# Side-chain preferences of a minibinder against a HAD-IB family hydrolase

A tyrosine, able to offer both an aromatic ring and a hydrogen bond, stood out in the largely helical, hydrophobic binding site of the target, a HAD-IB family hydrolase from Sphingomonadales. The binder was a 68-residue minibinder. Nothing was measured experimentally: all structures and binding effects were computational predictions.

Target sequence: MHLAIYDMDRTITIRGTFTPFLLFAARRRAPWRLVALPLWLLAMACHKAGLIARKPLKQYGIRLLVGRTIPAGTAHDLAARYAAHVMARNVQPGALAAITQDRVKGRMLVMATAAPDFYARTIGAALGFDAVIATRHAAAADGGVSHRIVGENCYGAHKLVMIRDWLAATGHAPHTVRFYSDDLSDAPTLDWADVAFVVNPDARLSQAAALRGWQTLVFR

Starting binder sequence: MSIFEFLLKMLDEDYDSLPLETWFYKYYFFKGILLFFELILGPDHPKTIQYREKFEKFEKRYKKKKAQ

Computed backbone of the complex, before any changes:
Amino acid sequence: MHLAIYDMDRTITIRGTFTPFLLFAARRRAPWRLVALPLWLLAMACHKAGLIARKPLKQYGIRLLVGRTIPAGTAHDLAARYAAHVMARNVQPGALAAITQDRVKGRMLVMATAAPDFYARTIGAALGFDAVIATRHAAAADGGVSHRIVGENCYGAHKLVMIRDWLAATGHAPHTVRFYSDDLSDAPTLDWADVAFVVNPDARLSQAAALRGWQTLVFR
Amino acid sequence: MSIFEFLLKMLDEDYDSLPLETWFYKYYFFKGILLFFELILGPDHPKTIQYREKFEKFEKRYKKKKAQ
């Protein structure tokens, strides 16, 4: 079998999905939480300055702007509504073309993303993906979704580990693996894939692609 | 006055004349700041502990206001 793996944020989508999701959810669930937006912006700045890691940053953002837990029905509704918004406004035309071509060629479509699983799975389903490997969130006691991440953020080297774990757990033994990403943090997965694509690269990523044998695509 | 000292002072201010809705927004924002100190400094950092102690006193006042 043949596998095509896509990163989601700024590979399939035009913009990142996480902060927009926080705002989308806050406005619909608890708009009073938006008074804390400056704290979220400060936390992002601290992360950019190297003061906090991505995993605790993401947990803080959800806890602050959405809640410690999200009831199951609310999580489902938010994910469905947000996926519709992403599909309408935030998908690159080149990504749709690439996904269609991989499907026509009979490749299994897998999304591998740092985005929270509860909304990433819904976006993947809307795009017709066969599987979604995403950052897992704990179940709440009421069957909802917790702000807490289980295991690692599906990012960088952890993304490759999670892809390999998924292949082992499902028993898939792909003959070829194609991988699409916009970000140098995915270098471990780009190097591992049989055919690696960098999407909409800046000069730094283009240079890395030339040195490491990754192909360049423009999806905008 | 440092920003930290200002935050501690705000937790001690008298808000008894304010409506419950205003207390709710203050409570939520002060809680967000506690979570921020826990994120950046850690739960056991002396400044986090000091802020939490003041916040917990404010939280008790808020709960009494809410119960009225």

The binder's second helix lay across that tyrosine, the target's Tyr60, and reached from Trp32 at one end of the site to Ile52 at the other. Each trial mutated the best binder so far, called the parent sequence, and was compared with it.

## 1. Leucine 35 to valine

The binder's Leu35 rested against the target's Tyr60 and Arg63. With its mutation to valine, predicted affinity fell. No reliable binding pose emerged, but the shorter side chain may have been unable to reach these partners. The mutation was discarded.

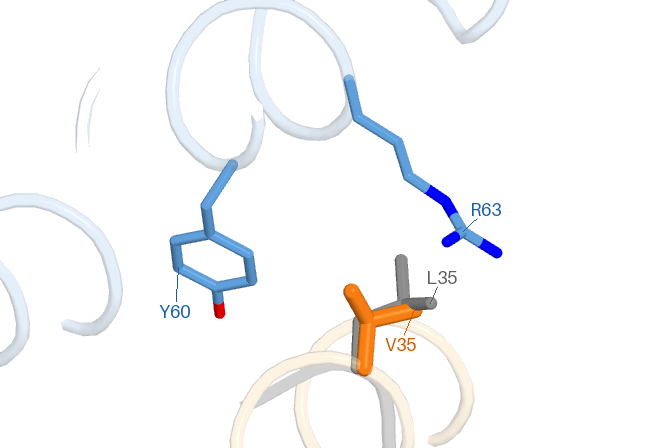
Leucine 35 to valine, with the old side chain in gray, the new one in orange and the target's Tyr60 and Arg63 in blue. Each close-up shows one of several predicted models, with close polar atoms joined by dashes; the discussion ignores those that don't recur across predictions.

## 2. Isoleucine 40 to valine

The binder's Ile40 touched the target's Cys46 and Ile52. Shortening it to valine seemed to leave computed affinity about where it was. Valine retained Ile52 and lost Cys46, suggesting that the cysteine contact contributed little. The parent sequence was kept.

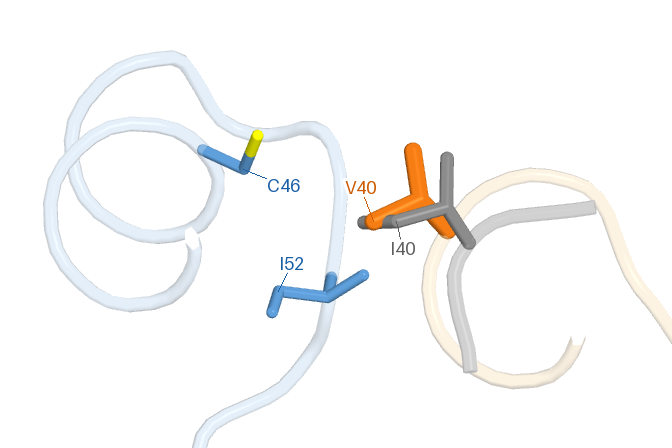
Isoleucine 40 to valine, beside the target's Cys46 and Ile52.

## 3. Leucine 35 to isoleucine

The binder's Leu35, next to the target's Tyr60 and Arg63, was exchanged for its isomer. For this variant, predicted binding persisted essentially unchanged. Isoleucine held both partners, while a few contacts shifted elsewhere. Since isoleucine branches like valine, the earlier loss probably reflected size more than branching. Leucine stayed.

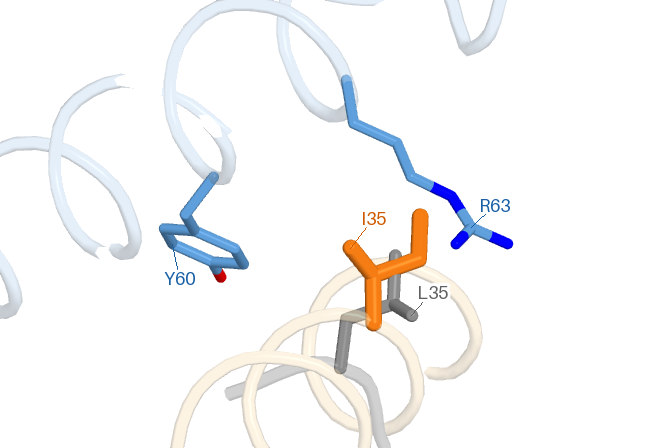
Leucine 35 to isoleucine, with the target's Tyr60 and Arg63.

## 4. Isoleucine 33 to lysine

The binder's Ile33 lay against the target's Leu39. Its mutation to lysine was of interest because it impaired modelled binding. The variant could not be placed with confidence, plausibly because a charge is costly beside a hydrocarbon side chain. It was set aside.

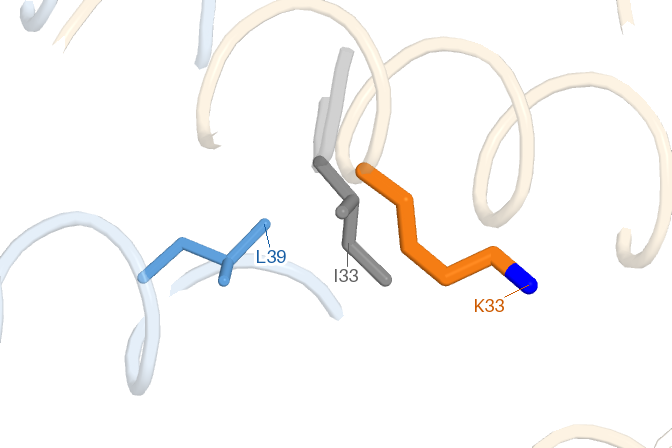
Isoleucine 33 to lysine, overlaid on the parent's pose near the target's Leu39.

## 5. Isoleucine 33 to glutamate

This trial put the opposite charge at binder position 33, where isoleucine met the target's Leu39. When glutamate was introduced, binding was expected to weaken, and again no dependable pose resulted. The loss with either charge suggested a need for a nonpolar residue, and Ile33 was retained.

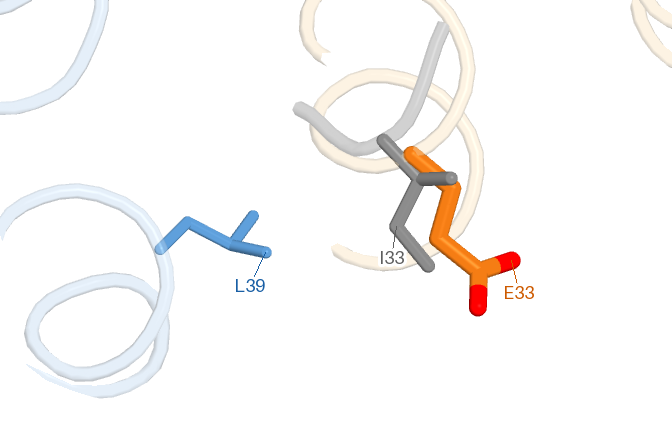
Isoleucine 33 to glutamate, overlaid on the parent's pose near the target's Leu39.

## 6. Phenylalanine 24 to arginine

The binder's Phe24 leaned on the target's Trp32. With arginine in its place, predicted affinity rose sharply. Arg24 still contacted Trp32, and its positive guanidinium group may have formed a cation–π interaction with the indole ring while tolerating water better than phenylalanine. The gain came although the binder's Tyr28 lost a hydrogen bond to the target's Leu64 backbone, and the binder's Phe29 lost touch with the target's Ala36. This variant became the parent sequence.

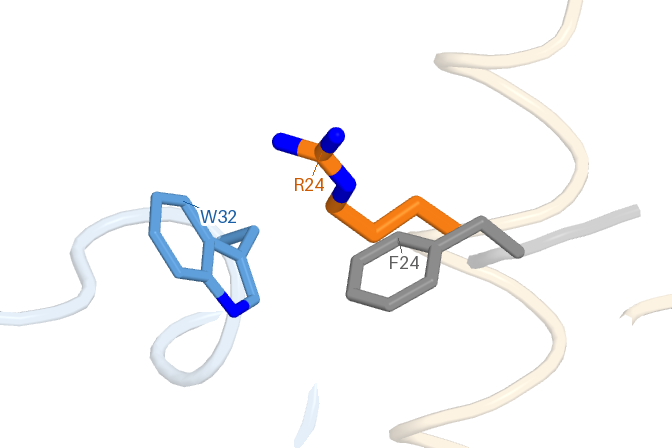
Phenylalanine 24 to arginine, beside the target's Trp32.

## 7. Lysine 26 to leucine

The binder's Lys26, also in the second helix, made no lasting contact with the target. Mutation to leucine appeared to leave computed affinity far lower. Leucine made no lasting contact either, so the interface did not explain the result. Lys26 was kept.

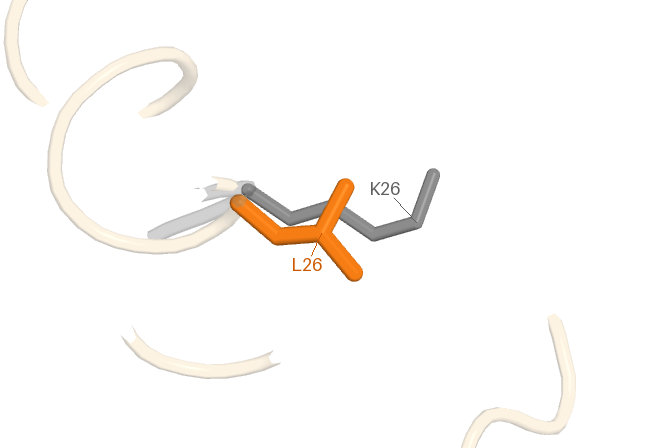
Lysine 26 to leucine, with no target residue near enough to be drawn.

## 8. Lysine 26 to leucine and isoleucine 40 to valine

These mutations changed the binder's Lys26, off the interface, and Ile40, which met the target's Cys46 and Ile52. For the double variant, predicted binding deteriorated greatly. Leu26 found no steady partner, and Val40 only grazed Ile52. The mutation at position 26 was the likelier cause, having produced a large loss alone. Neither was adopted.

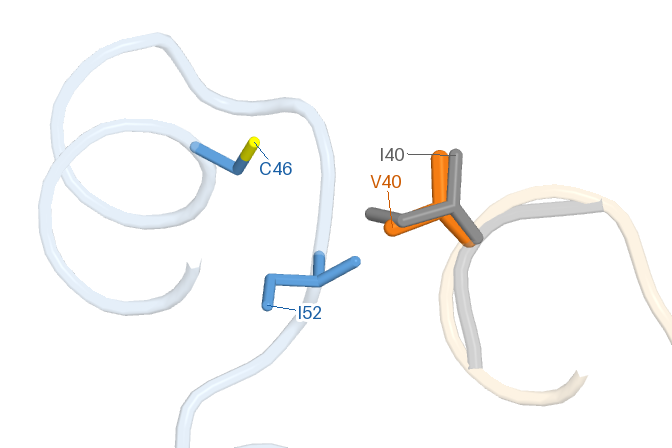
Isoleucine 40 to valine, with the target's Cys46 and Ile52.

## 9. Arginine 24 to aspartate

The binder's Arg24 sat against the target's Trp32. Its mutation to aspartate deserved attention because it severely impaired modelled binding. Asp24 had no steady contact with the target, as might be expected of a short, negative side chain facing an electron-rich ring. Arginine remained.

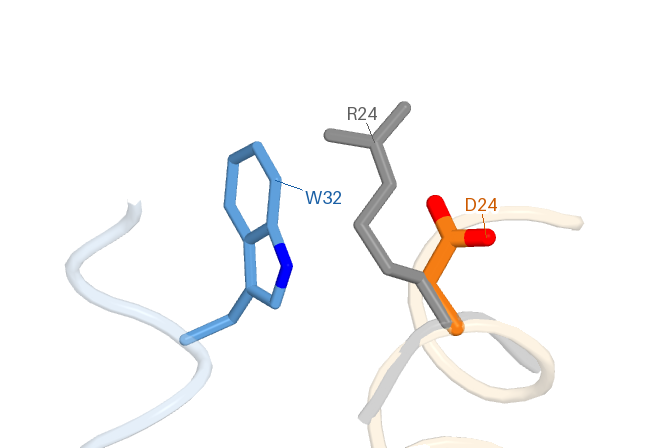
Arginine 24 to aspartate, shown with the target's Trp32.

## 10. Arginine 24 to histidine and phenylalanine 29 to tyrosine

In the parent sequence, Arg24 touched the target's Trp32, and Phe29 the target's Val35 and Leu39. When both mutations were applied, binding was predicted to weaken. His24 still met Trp32, while Tyr29 kept its partners and added the target's Ala36. A mostly neutral histidine may have substituted poorly for arginine, or the new hydroxyl may have suited its nonpolar surroundings badly. The trial could not separate these effects, and both mutations were dropped.

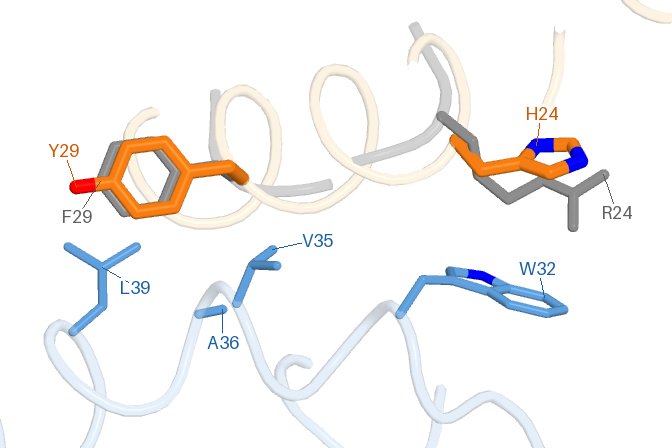
Arginine 24 to histidine and phenylalanine 29 to tyrosine, with the target's Trp32, Val35, Ala36 and Leu39.

## 11. Arginine 24 to aspartate and leucine 35 to valine

The binder's Arg24 engaged the target's Trp32, while Leu35 engaged the target's Tyr60 and Arg63. With aspartate and valine in their places, predicted affinity fell steeply, and no trustworthy pose was obtained. Each mutation had been unfavorable alone, so both probably contributed. The parent sequence stood.

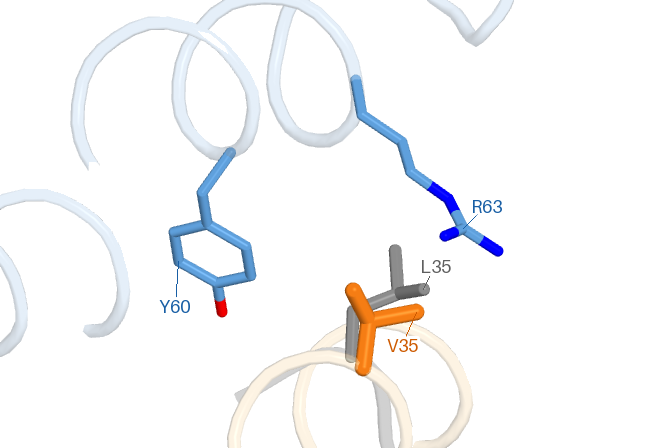
Leucine 35 to valine, beside the target's Tyr60 and Arg63.

## 12. Phenylalanine 29 to tyrosine and phenylalanine 36 to tyrosine

The binder's Phe29 covered the target's Val35 and Leu39, and Phe36 nestled among the target's Leu42, Ala43, Cys46 and Tyr60. Adding a hydroxyl to each ring seemed to leave computed affinity much lower. The pose became uncertain. Burying a polar group at position 36 could have been costly, although neither mutation was tested alone. The pair was rejected.

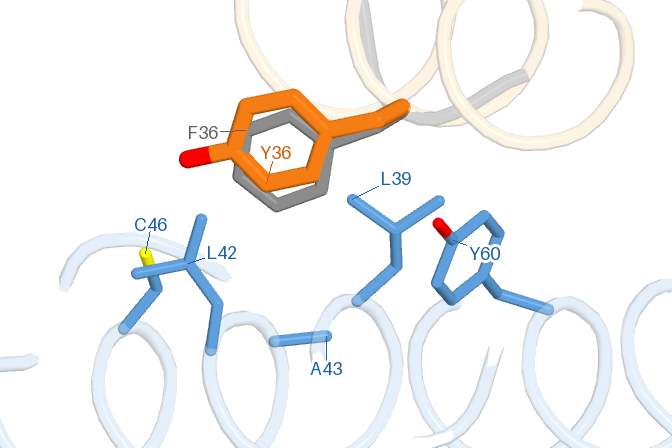
Phenylalanine 36 to tyrosine, among the target's Leu39, Leu42, Ala43, Cys46 and Tyr60.

## 13. Arginine 24 to isoleucine and isoleucine 40 to aspartate

The binder's Arg24 and Ile40 lay at opposite ends of the interface, the former on the target's Trp32 and the latter on its Cys46 and Ile52. For the variant carrying both mutations, predicted binding deteriorated severely, with no well-defined pose. Losing the cation beside tryptophan, placing a carboxylate on a nonpolar patch, or both could have been responsible. Neither mutation was carried forward.

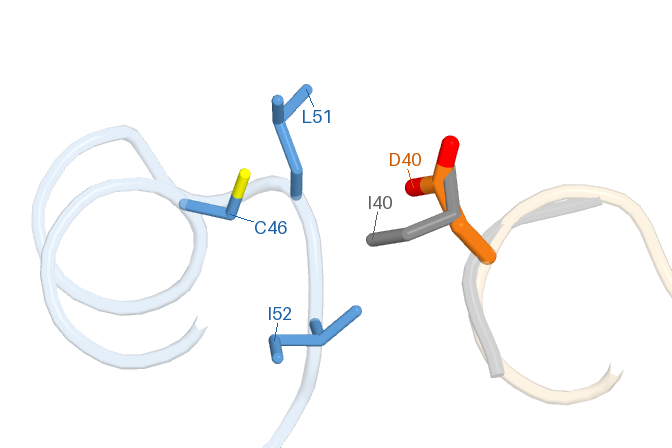
Isoleucine 40 to aspartate, overlaid on the parent's pose near the target's Cys46, Leu51 and Ile52.

## 14. Lysine 9 to serine and lysine 31 to glutamate

The binder's Lys9, in the first helix, had no steady target contact, whereas Lys31 held its positive charge close to the target's Arg63. The paired mutations were notable because they greatly improved modelled binding. Glu31 formed a salt bridge with Arg63, and Ser9 remained without a partner. Turning repulsion into attraction was the likely explanation, though no variant isolated it from the serine mutation. Both entered the parent sequence.

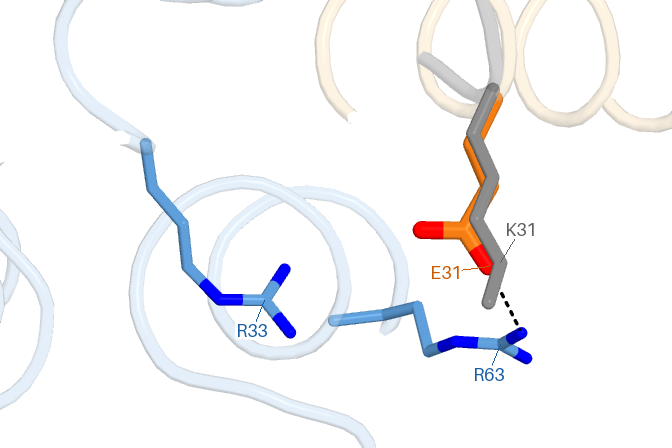
Lysine 31 to glutamate, with the target's Arg33 and Arg63.

## 15. Leucine 35 to aspartate

The binder's Leu35 still rested on the target's Tyr60 and Arg63. When aspartate replaced it, binding was expected to weaken. Asp35 nevertheless touched both residues and made its own salt bridge with Arg63. With the binder's Glu31 already paired to that arginine, another charge may not have repaid the lost hydrophobic surface. Leucine was retained.

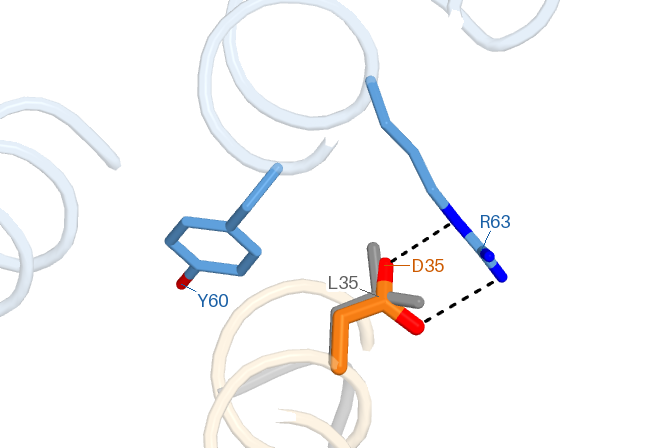
Leucine 35 to aspartate, beside the target's Tyr60 and Arg63.

## The resulting design and the target's preferences

The best design came from trial 14 and was predicted to bind far better than the starting sequence, with a confidently modelled interface. It carried lysine 9 to serine, phenylalanine 24 to arginine and lysine 31 to glutamate.

Final binder sequence: MSIFEFLLSMLDEDYDSLPLETWRYKYYFFEGILLFFELILGPDHPKTIQYREKFEKFEKRYKKKKAQ

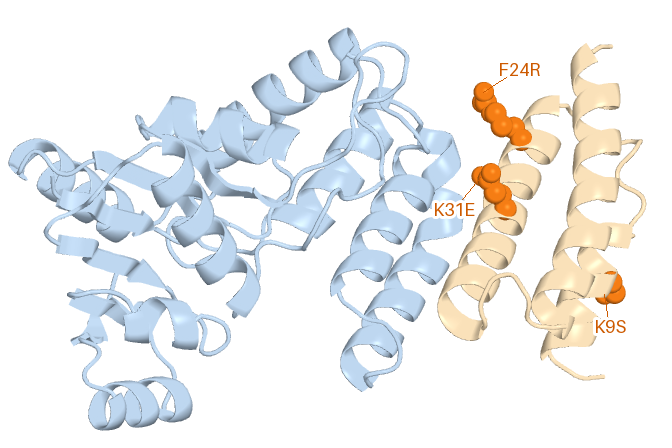
The whole final complex, with the target in pale blue, the binder in pale orange and the side chains that differ from the start as orange spheres.

The predictions favored a helix with a hydrophobic face and selectively placed charges. The binder's Phe29, Ile33, Leu35, Phe36, Leu39 and Ile40 formed that face. Position 35 suited a nonpolar side chain of leucine's size, while position 40 tolerated valine in the starting design. The binder's Tyr25 and Tyr28 met the target's Trp32, and the backbone of the binder's Gly32 hydrogen-bonded to the target's Tyr60, although these positions, like 39, were never varied.

Among charged residues, the predictions favored arginine at 24 against the target's Trp32 and, in a trial shared with serine at 9, glutamate at 31 opposite the target's Arg63. They disfavored either charge at 33, valine or aspartate at 35, aspartate at 24, and leucine at 26 despite its lack of contacts. Histidine or isoleucine at 24, tyrosine at 29 or 36, and aspartate at 40 also warranted caution, though these were seen only in combinations.